Mutating a nanobody against a bacterial DUF2203 domain-containing protein

The target is a bacterial DUF2203 domain-containing protein, with this sequence: MSAVPFRRYFTVEEARALLPTLRPLIQRVQQIAHELGADFGQRKLLSVWSRAIENGGNPLASRLWKCLHELMECLQQIHATGALVKDVRLGLVDFPHWRDGRAVFLCWRCDEDDIYFWHELDAGYRGRQPL

Starting nanobody (numbered sequentially, like the target): QVQLQESGGGLVQAGGSLRLSCAASGSTSSLFYMGWYRQAPGKEREQVAGIVRRRITYYADSVKGRFTISRDNDTVYLQMNSLKPEDTAVYYCAALEMDEDTGAKLNHYWGQGTQVTVSS

A model of the two together, with the target as the first chain:
């Protein structure tokens, strides 16, 4: 007896139809992740910041919590579609898909205008193949 | 994969206290943020309290001074004192994992929720 490993499986057309919704969400996640890296990232800076801060006493702490809240909201919206964020820097999103009787991923990078690739579940972005 | 399991909810009279627990299991080494959200019937889900790096805490204005978040390893706690009927909601544990050096591993997780009911 086999289990269905993903909550939702997409046809190519179903995944493509989500791109207008997903692209701005992924772009916002990228922006927030960049801001976290610029203002709160780097192990050194984050360490210094964490020694001094609780919310209500530092504008930087208030920005951290606002960024985290918005990040959680964006990720929840993406997850609700059934799409999987695989790499934020690349804007890489996978969609579970049935191909030749097995589960694979449709593979989309958010700067690509459409979905053109797929890969085996364990192959990742570097193993993607044309549709 | 991280799984979150809440416990500690229940029915309590106004002015009482409850302590919620959320245990994270699985591949938990990159958990950056853990926190609590709540959702009352007919309302949007709101962040109640959060903790980053086991030290940096956040509290919603409505719970400051009454609620305390803490984290011990992969378990986060929410101590809720001086409870009011307005605190009645389903409370959800949330977590965010992030590789702070690269940012490449970014995932979020939610528990299934635990009911808190505060009677007057």
């Amino acid at each position: 007896m086999s289990a269905v490993p993903f909550r939702r499986y997409f046809t190519v057309e179903e995944a493509r139809a989500l791109l207008p919704t997903l692209r701005p969400l992924i772009q916002r996640v990228q922006q927030i992740a960049h801001e976290l890296g610029a203002d709160f990232g780097q192990r050194k800076l984050l360490s210094v910041w964490s020694r001094a801060i609780e919310n209500g006493g530092n504008p930087l702490a208030s920005r951290l919590w606002k960024c985290l809240h918005e990040l959680m909201e964006c990720l929840q919206q993406i997850h609700a579609t059934g799409a999987l964020v695989k790499d934020v820097r690349l804007g890489l999103v996978d969609f579970p898909h049935w191909r030749d009787g097995r589960a694979v991923f449709l593979c989309w990078r958010c700067d690509e205008d459409d979905i053109y690739f797929w890969h085996e579940l364990d192959a990742g972005y570097r193993g993607r193949q044309p549709l | 994969q991280v799984q979150l399991q809440e416990s500690g909810g229940g029915l309590v009279q106004a002015g009482g206290s409850l302590r919620l627990s959320c245990a994270a299991s699985g591949s938990t080494s990159s958990l950056f943020y853990m926190g609590w959200y709540r959702q009352a019937p007919g309302k949007e889900r709101e962040q109640v309290a959060g903790i980053v790096r086991r030290r940096i805490t956040y509290y919603a204005d409505s719970v400051k001074g009454r609620f305390t978040i803490s984290r011990d390893n992969d378990t986060v706690y929410l101590q809720m004192n001086s409870l009011k009927p307005e605190d009645t909601a389903v409370y959800y544990c949330a977590a965010l994992e992030m590789d702070e050096d690269t940012g490449a591993k970014l995932n979020h997780y939610w528990g299934q929720g635990t009911q808190v009911t505060v009677s007057s």

Every structure and effect reported here was predicted by computer rather than measured.

The first variant was p.Val52Ile + p.Ile56Leu + p.Gly103Leu + p.Ala104Ser. In the binder's CDR2, Val52 lay against target Trp65, and Ile56 against Trp49, Ser50 and Trp65. In CDR3, Gly103 and Ala104 only grazed the target around Val88. As a result of these mutations, predicted affinity increased, and the variant became the baseline. Ile52 reached target Leu64 and Leu68 as well as Trp65, Leu56 met Ala52, Ala61 and Trp65, and Leu103 found Ala33, while Ser104 made no lasting contact. Added hydrophobic contact with the target's helices probably helped.

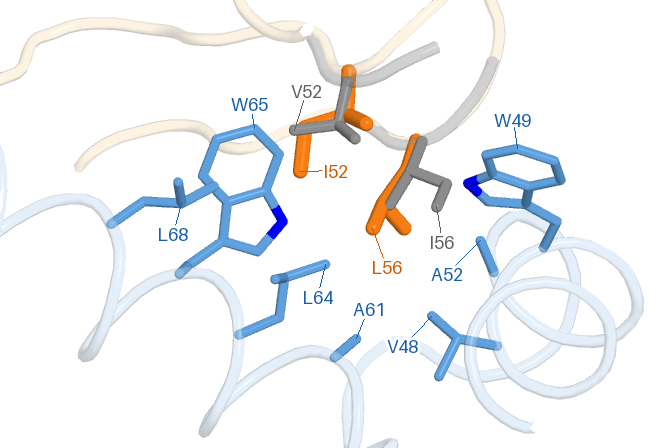
Binder p.Ile56Leu and p.Val52Ile near target Trp49, Ala61, Leu64, Trp65 and Leu68, with old side chains gray, new ones orange and target residues blue. These views use one predicted model apiece and draw its polar contacts as dashes; the text goes by what most predictions agree on, which may be fewer bonds.

Next came p.Phe32Ile + p.Ile51Val + p.Ala95Lys. Phe32, in CDR1, rested on target Leu68, while Ile51 and Ala95 brushed Trp65 and Met72, respectively. Taken together, the mutations appeared to disfavor binding in the model. Ile32 left Leu68 and merely skimmed Trp49, and the other two stayed peripheral. Losing the ring's contact may have cost something, as may placing a charge near Met72.

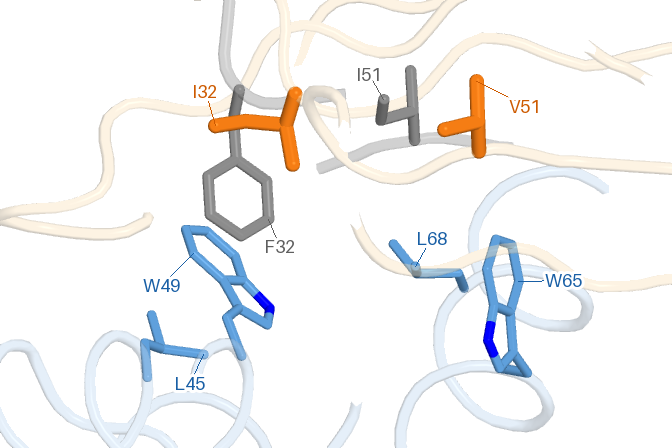
Binder p.Phe32Ile and p.Ile51Val near target Trp49, Trp65 and Leu68.

In p.Gly50Ala + p.Leu56Tyr + p.Met98Glu, Leu56 had been tucked against target Ala52, Ala61 and Trp65, while Gly50 grazed Trp65 and Met98 grazed Leu36. In simulations, this variant was predicted to bind far less favorably than the baseline. The binder shifted, with Ala50 on target Trp65, Tyr56 on Ile53 and Glu98 on Lys44. Ile52 lost target Leu64, and Leu103 lost Ala33. Tyrosine may have been too bulky for the leucine's site.

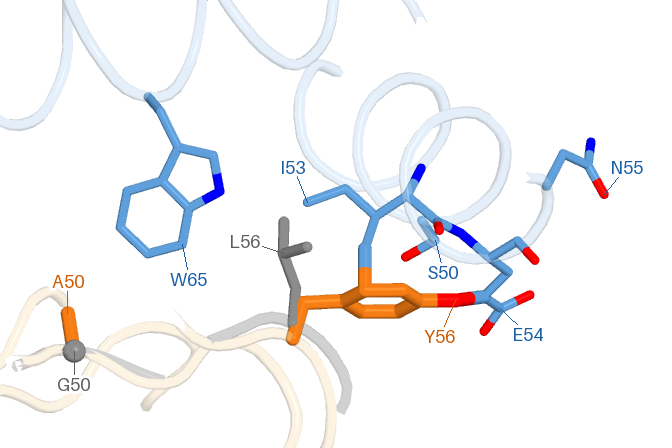
Binder p.Leu56Tyr and p.Gly50Ala near target Ile53 and Trp65, with the old binder laid onto the new pose.

The variant p.Tyr33Phe + p.Tyr58Ala + p.Thr102Ser changed two tyrosines touching target Trp65 and a threonine at the edge of Arg89. It was predicted to perform on a par with the baseline, which was kept. Phe33 moved to target Leu68, Ala58 still touched Trp65, and Ser102 stayed marginal. Ile52 and Leu56 lost Trp65, but framework Gln47 gained it and target His69, perhaps compensating.

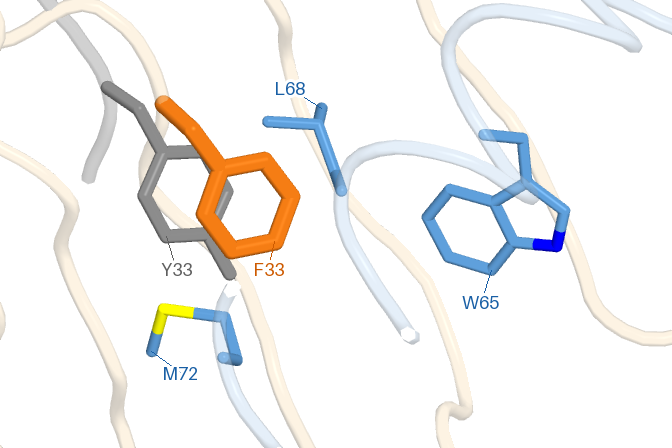
Binder p.Tyr33Phe near target Trp65, Leu68 and Met72.

With p.Phe32Pro + p.Tyr58Trp + p.Leu103Pro, the residues replaced had contacted target Leu68, Trp65 and Ala33, in that order. Predicted affinity held, and the baseline stayed. Pro32 met target Trp49, the larger Trp58 spanned Trp65 and His69, and Pro103 lost its hold. Gains and losses seemingly canceled.

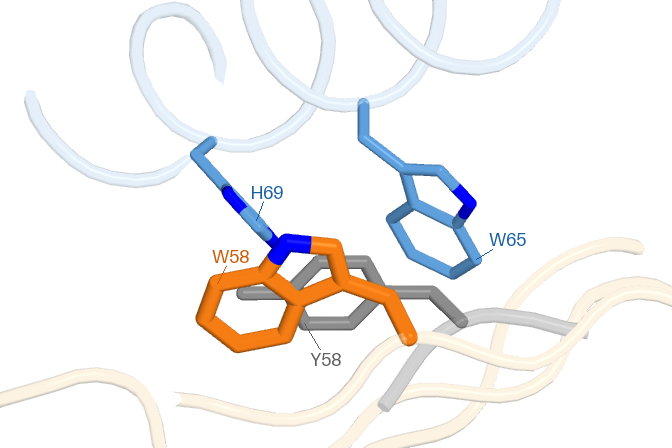
Binder p.Tyr58Trp near target Trp65 and His69.

Then came p.Phe32Tyr + p.Ile52Pro + p.Leu96Tyr. Phe32 touched target Leu68, Ile52 touched Leu64, Trp65 and Leu68, and Leu96 of CDR3 touched Leu71 and Met72. As a set, these appeared to disfavor binding strongly, and the prediction could not place the binder reliably. No contacts could be read, but proline, lacking a backbone NH, may have distorted CDR2, or Tyr96 may have crowded the target helix.

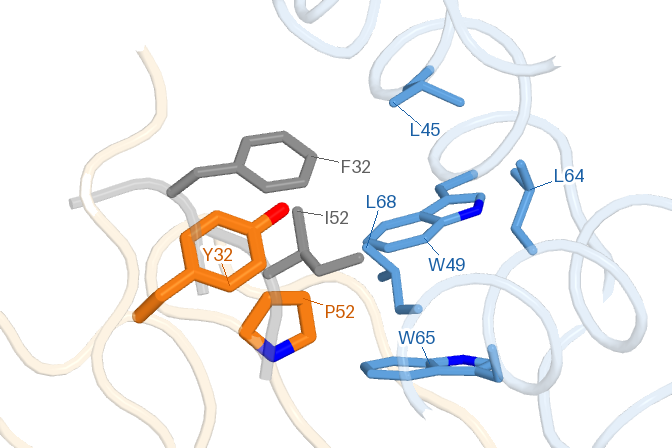
Binder p.Ile52Pro and p.Phe32Tyr with target Leu64, Trp65 and Leu68.

The same CDR1 mutation recurred in p.Phe32Tyr + p.Arg55Gly + p.His108Pro. Phe32 lay on target Leu68, Arg55 brushed Trp49, and His108 of CDR3 lay along Met72, Leu75, Gln76 and His79. The modelled variant bound more favorably than the baseline and replaced it. Tyr32 and Gly55 made no stable contact, Pro108 kept target Met72 and Leu75, and Tyr33 gained Met72. These contacts did not readily explain the gain, although a nonpolar residue may suit Met72 and Leu75 better than histidine.

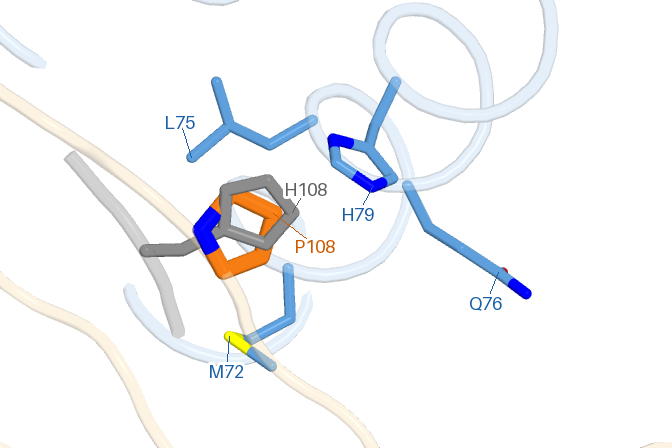
Binder p.His108Pro near target Met72, Leu75, Gln76 and His79.

In p.Tyr32Met + p.Gly50Ile + p.Asp101His, Tyr32 had no regular partner, Gly50 skimmed target Trp65, and Asp101 skimmed Gln42 and Arg43. This form was predicted to perform worse than the baseline. Met32 and His101 hardly engaged the target, whereas Ile50 pressed on Trp65. Tyr33 lost that tryptophan, and framework Tyr37 lost its hydrogen bond to target His69, suggesting that bulk at position 50 displaced its neighbors.

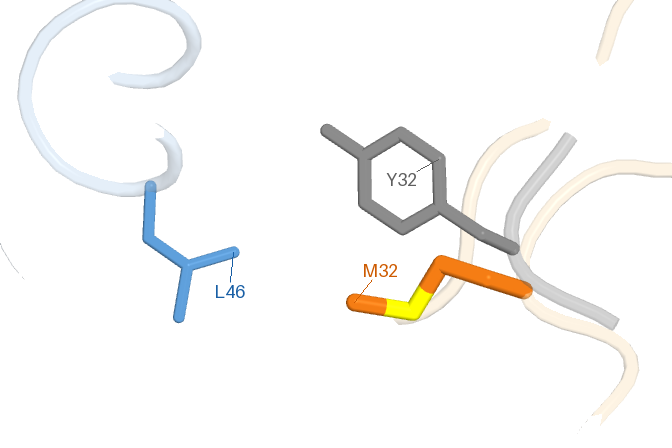
Binder p.Tyr32Met near target Leu46.

The next variant was p.Ser30Asn + p.Ile52Val + p.Arg54Asn + p.Gly55Arg. Ile52 touched target Trp65, Arg54 grazed Leu46 and Ser50, and the other two had no consistent contact. Computed affinity was about unchanged, so the baseline stood. Val52 kept target Trp65 and, like Arg55, met Trp49, while neither asparagine engaged. Either branched side chain seemed adequate at position 52.

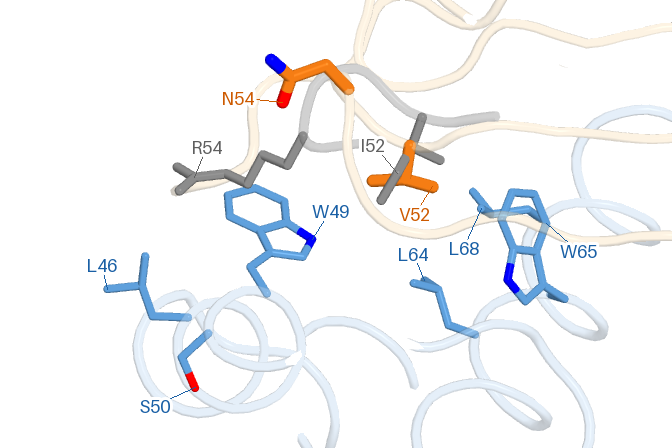
Binder p.Ile52Val and p.Arg54Asn near target Leu46, Trp49, Ser50 and Trp65.

For p.Leu31Ile + p.Leu106Phe + p.Pro108Leu, Leu31 had been clear of the target, Leu106 of CDR3 sat on target Leu71, Leu75 and Val88, and Pro108 sat on Met72 and Leu75. Together, the mutations appeared to favor binding in the prediction and were carried forward. Ile31 stayed clear, Phe106 kept the leucine's partners and added target Val29 and Ala33, and Leu108 added Gln76. The larger ring probably filled a hydrophobic hollow between helices more completely, though its share of the gain was not isolated.

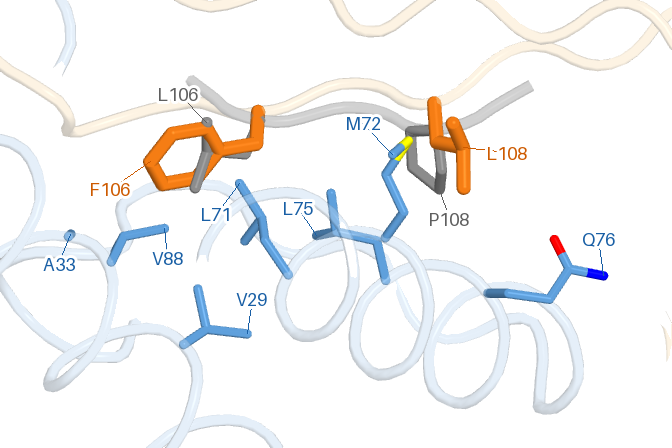
Binder p.Leu106Phe and p.Pro108Leu near target Val29, Ala33, Leu71, Met72, Leu75, Gln76 and Val88.

The variant p.Arg54Leu + p.Leu56Arg + p.Glu100Met followed. In the new baseline, Arg54 lay against target Ser47 and Trp49 and made a backbone hydrogen bond to Ser50. Leu56 nestled among Ser50, Ile53, Ala61 and Trp65, and Glu100 touched Leu46. In simulations, the variant was predicted to bind less favorably than the baseline. Leu54 scarcely reached the target, Arg56 turned toward Ile53 and Glu54, and Met100 met Leu36. Thr57 lost its backbone hydrogen bond to target Trp65. A charged side chain probably could not use the leucine's largely nonpolar niche.

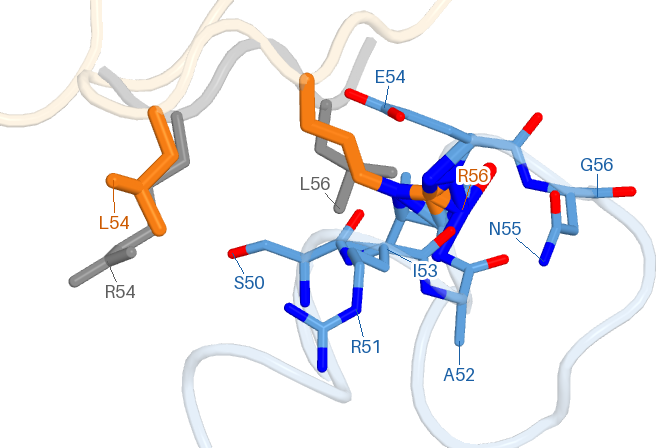
Binder p.Leu56Arg and p.Arg54Leu near target Ser50, Ile53 and Glu54.

In p.Tyr33Phe + p.Ile52Leu + p.Leu103Ile + p.Phe106Val, Tyr33 had touched target Trp65 and Met72, Ile52 had touched Trp65, and Leu103 had covered Ala33, Leu36 and Leu46. Phe106 occupied its hollow. This form was predicted to do worse than the baseline. Phe33 kept its partners and Leu52 gained some, but Ile103 lost target Leu46 and Val106 retained only Val88. Underfilling the hollow was the likeliest cause.

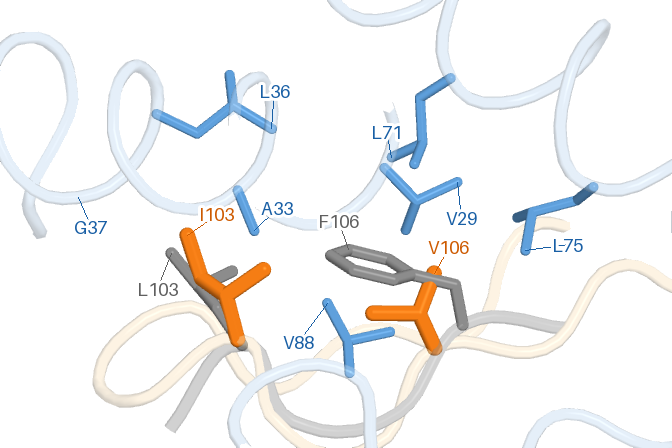
Binder p.Leu103Ile and p.Phe106Val near target Ala33, Leu36, Leu71, Leu75 and Val88.

Next was p.Tyr32Leu + p.Leu56Asn + p.Tyr59Ser + p.Ser104Lys. Tyr32 now hydrogen-bonded to the backbone of target Leu46 and touched Leu68, Leu56 filled its niche beside Trp65, and Tyr59 grazed Asn55. Ser104 made a backbone-to-backbone hydrogen bond with target Val88. As a result of the mutations, predicted affinity fell sharply. Leu32 and Ser59 disengaged, Asn56 kept only target Ile53, and Lys104 touched Asp87 instead of Val88. With all three loops weakened, the damage was probably shared.

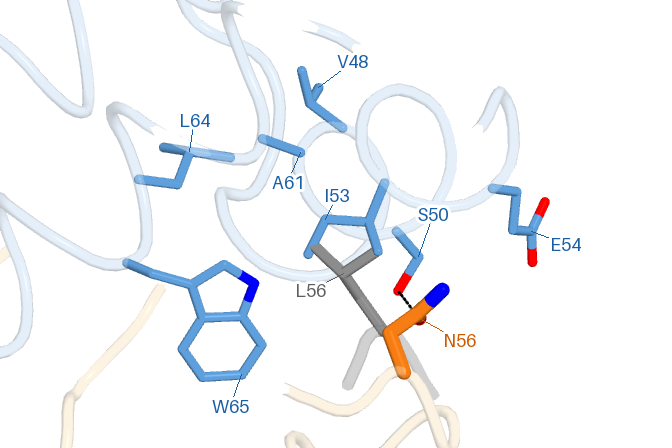
Binder p.Leu56Asn near target Ser50, Ile53, Ala61 and Trp65.

The variant p.Gly55Leu + p.Leu56Arg + p.Tyr59Phe lay wholly in CDR2. Gly55 skimmed target Ser50, Tyr59 skimmed Asn55, and Leu56 sat against Ser50, Ile53, Ala61 and Trp65. Jointly, the mutations appeared to disfavor modelled binding strongly. Arg56 left the niche for target Trp49, Leu55 brushed Ile53, and Phe59 had no stable partner. Farther away, Tyr32 and Leu103 lost target Leu46, and Ser104 lost its bond to Val88, suggesting that a CDR2 misfit spread across the interface.

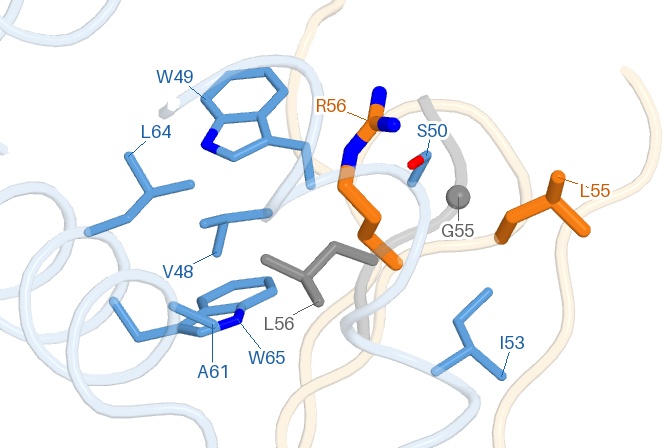
Binder p.Leu56Arg and p.Gly55Leu near target Trp49, Ser50, Ile53 and Trp65.

In CDR3, p.Leu96Val + p.Thr102Glu + p.Phe106Asn replaced a leucine on target Met72, a threonine near Arg89, and the ring lodged among Val29, Ala33, Leu71, Leu75 and Val88. The variant was predicted to bind far less favorably than the baseline, and no dependable binding arrangement emerged. A small polar amide would plausibly fit that hollow poorly, though there were no contacts to confirm it.

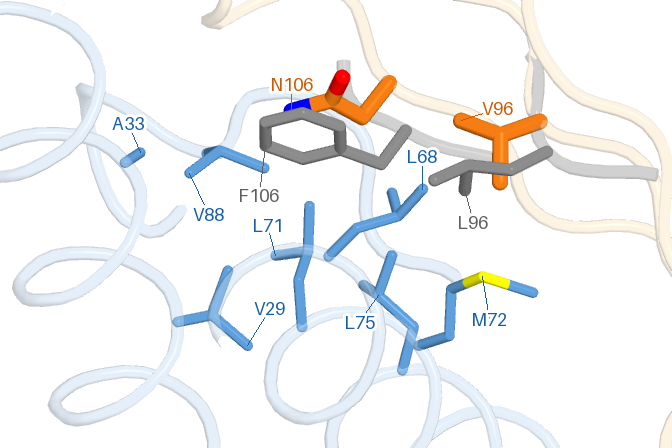
Binder p.Phe106Asn and p.Leu96Val with target Val29, Leu71, Met72, Leu75 and Val88.

The variant p.Leu56His + p.Thr57Gln + p.Tyr58Val changed three neighbors that all contacted target Trp65, Thr57 through a backbone hydrogen bond. It was predicted to perform far worse than the baseline. His56 hydrogen-bonded to target Trp65 but lost Ser50 and Ala61, Gln57 lost the threonine's bond, and Val58 kept its contact. The new polar interaction apparently did not repay the lost fit.

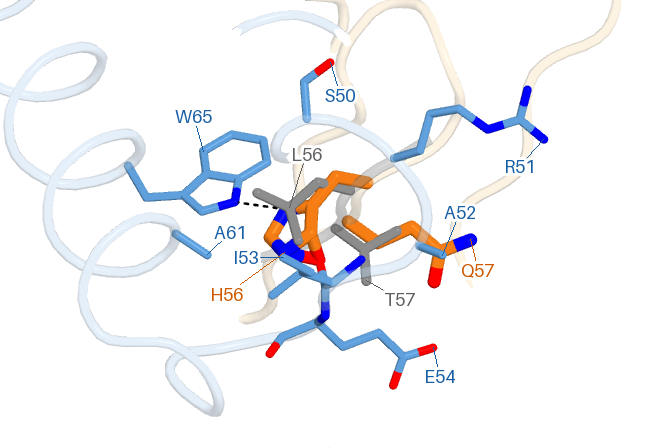
Binder p.Leu56His and p.Thr57Gln near target Ile53, Glu54, Ala61 and Trp65.

In p.Leu56Ser + p.Leu96Ile + p.Asp101Ser, Leu56 had filled the niche by target Ala61 and Trp65, Leu96 had touched Met72, and Asp101 had grazed Lys44. Computed affinity decreased steeply. Ile96 kept target Met72 and Ser101 stayed marginal, while Ser56 hydrogen-bonded to the backbone of target Trp49 and Ala52. Again, hydrogen bonds seemed a poor exchange for leucine's nonpolar packing.

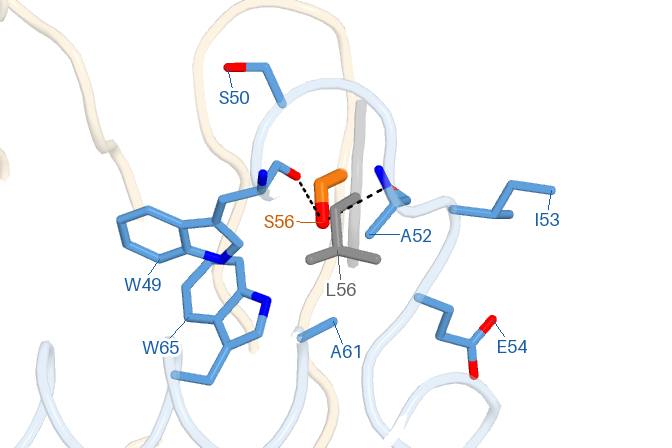
Binder p.Leu56Ser near target Trp49, Ala52, Ala61 and Trp65.

In p.Tyr33Arg + p.Arg54Asn + p.Phe106Leu, Tyr33 had rested on target Trp65 and Met72, Arg54 on the loop around Trp49, and Phe106 in its hollow. Taken together, these appeared strongly unfavorable for predicted binding. Arg33 kept its partners, Asn54 disengaged, and Leu106 fell short of target Val29 and Ala33. Ser104 also lost its bond to Val88. Earlier baselines had carried Leu106, so the charge at position 33 or the lost loop contacts probably contributed too.

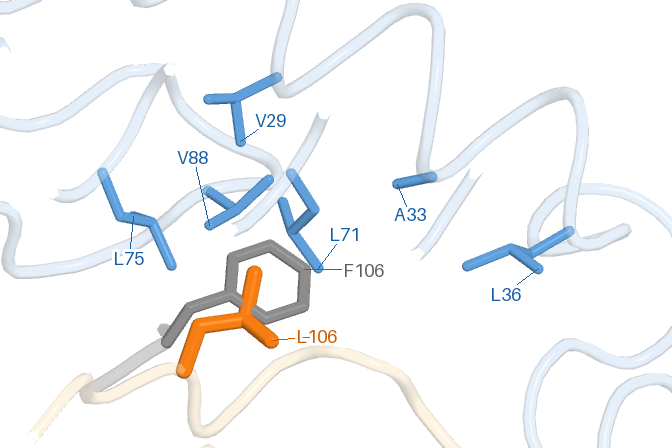
Binder p.Phe106Leu near target Val29, Ala33, Leu71, Leu75 and Val88.

The best design overall was the baseline set by p.Leu31Ile + p.Leu106Phe + p.Pro108Leu. It was predicted to bind far better than the start, with a confidently modelled interface.

Final sequence: QVQLQESGGGLVQAGGSLRLSCAASGSTSSIYYMGWYRQAPGKEREQVAGIIRRGLTYYADSVKGRFTISRDNDTVYLQMNSLKPEDTAVYYCAALEMDEDTLSKFNLYWGQGTQVTVSS

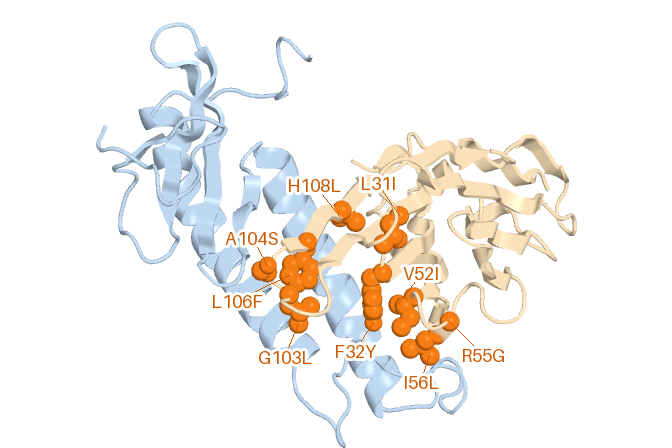
The whole final complex, with the target pale blue, the binder pale orange and side chains that differ from the start as orange spheres.

Because mutations always came in groups, preferences at single positions remained inferences. The predictions favored a binder that covers the target's hydrophobic helical surface with well-sized nonpolar side chains. In CDR3, that meant phenylalanine at position 106 between target Val29, Ala33, Leu71, Leu75 and Val88, leucine at 103 on Ala33, Leu36 and Leu46, and leucines at 96 and 108 on Met72. Around target Trp65, they favored leucine at binder position 56, isoleucine or valine at 52, and an aromatic ring at 33, while 58 was more forgiving. Hydrogen bonds from binder Tyr32, Arg54, Thr57, Ser104 and Trp110 supported this core.

The predictions disfavored every variant with a polar, charged or aromatic residue at binder position 56, every retreat from Phe106 to something smaller, and those that enlarged Gly50 or put proline at 52. New hydrogen bonds did not appear to make up for lost hydrophobic fit.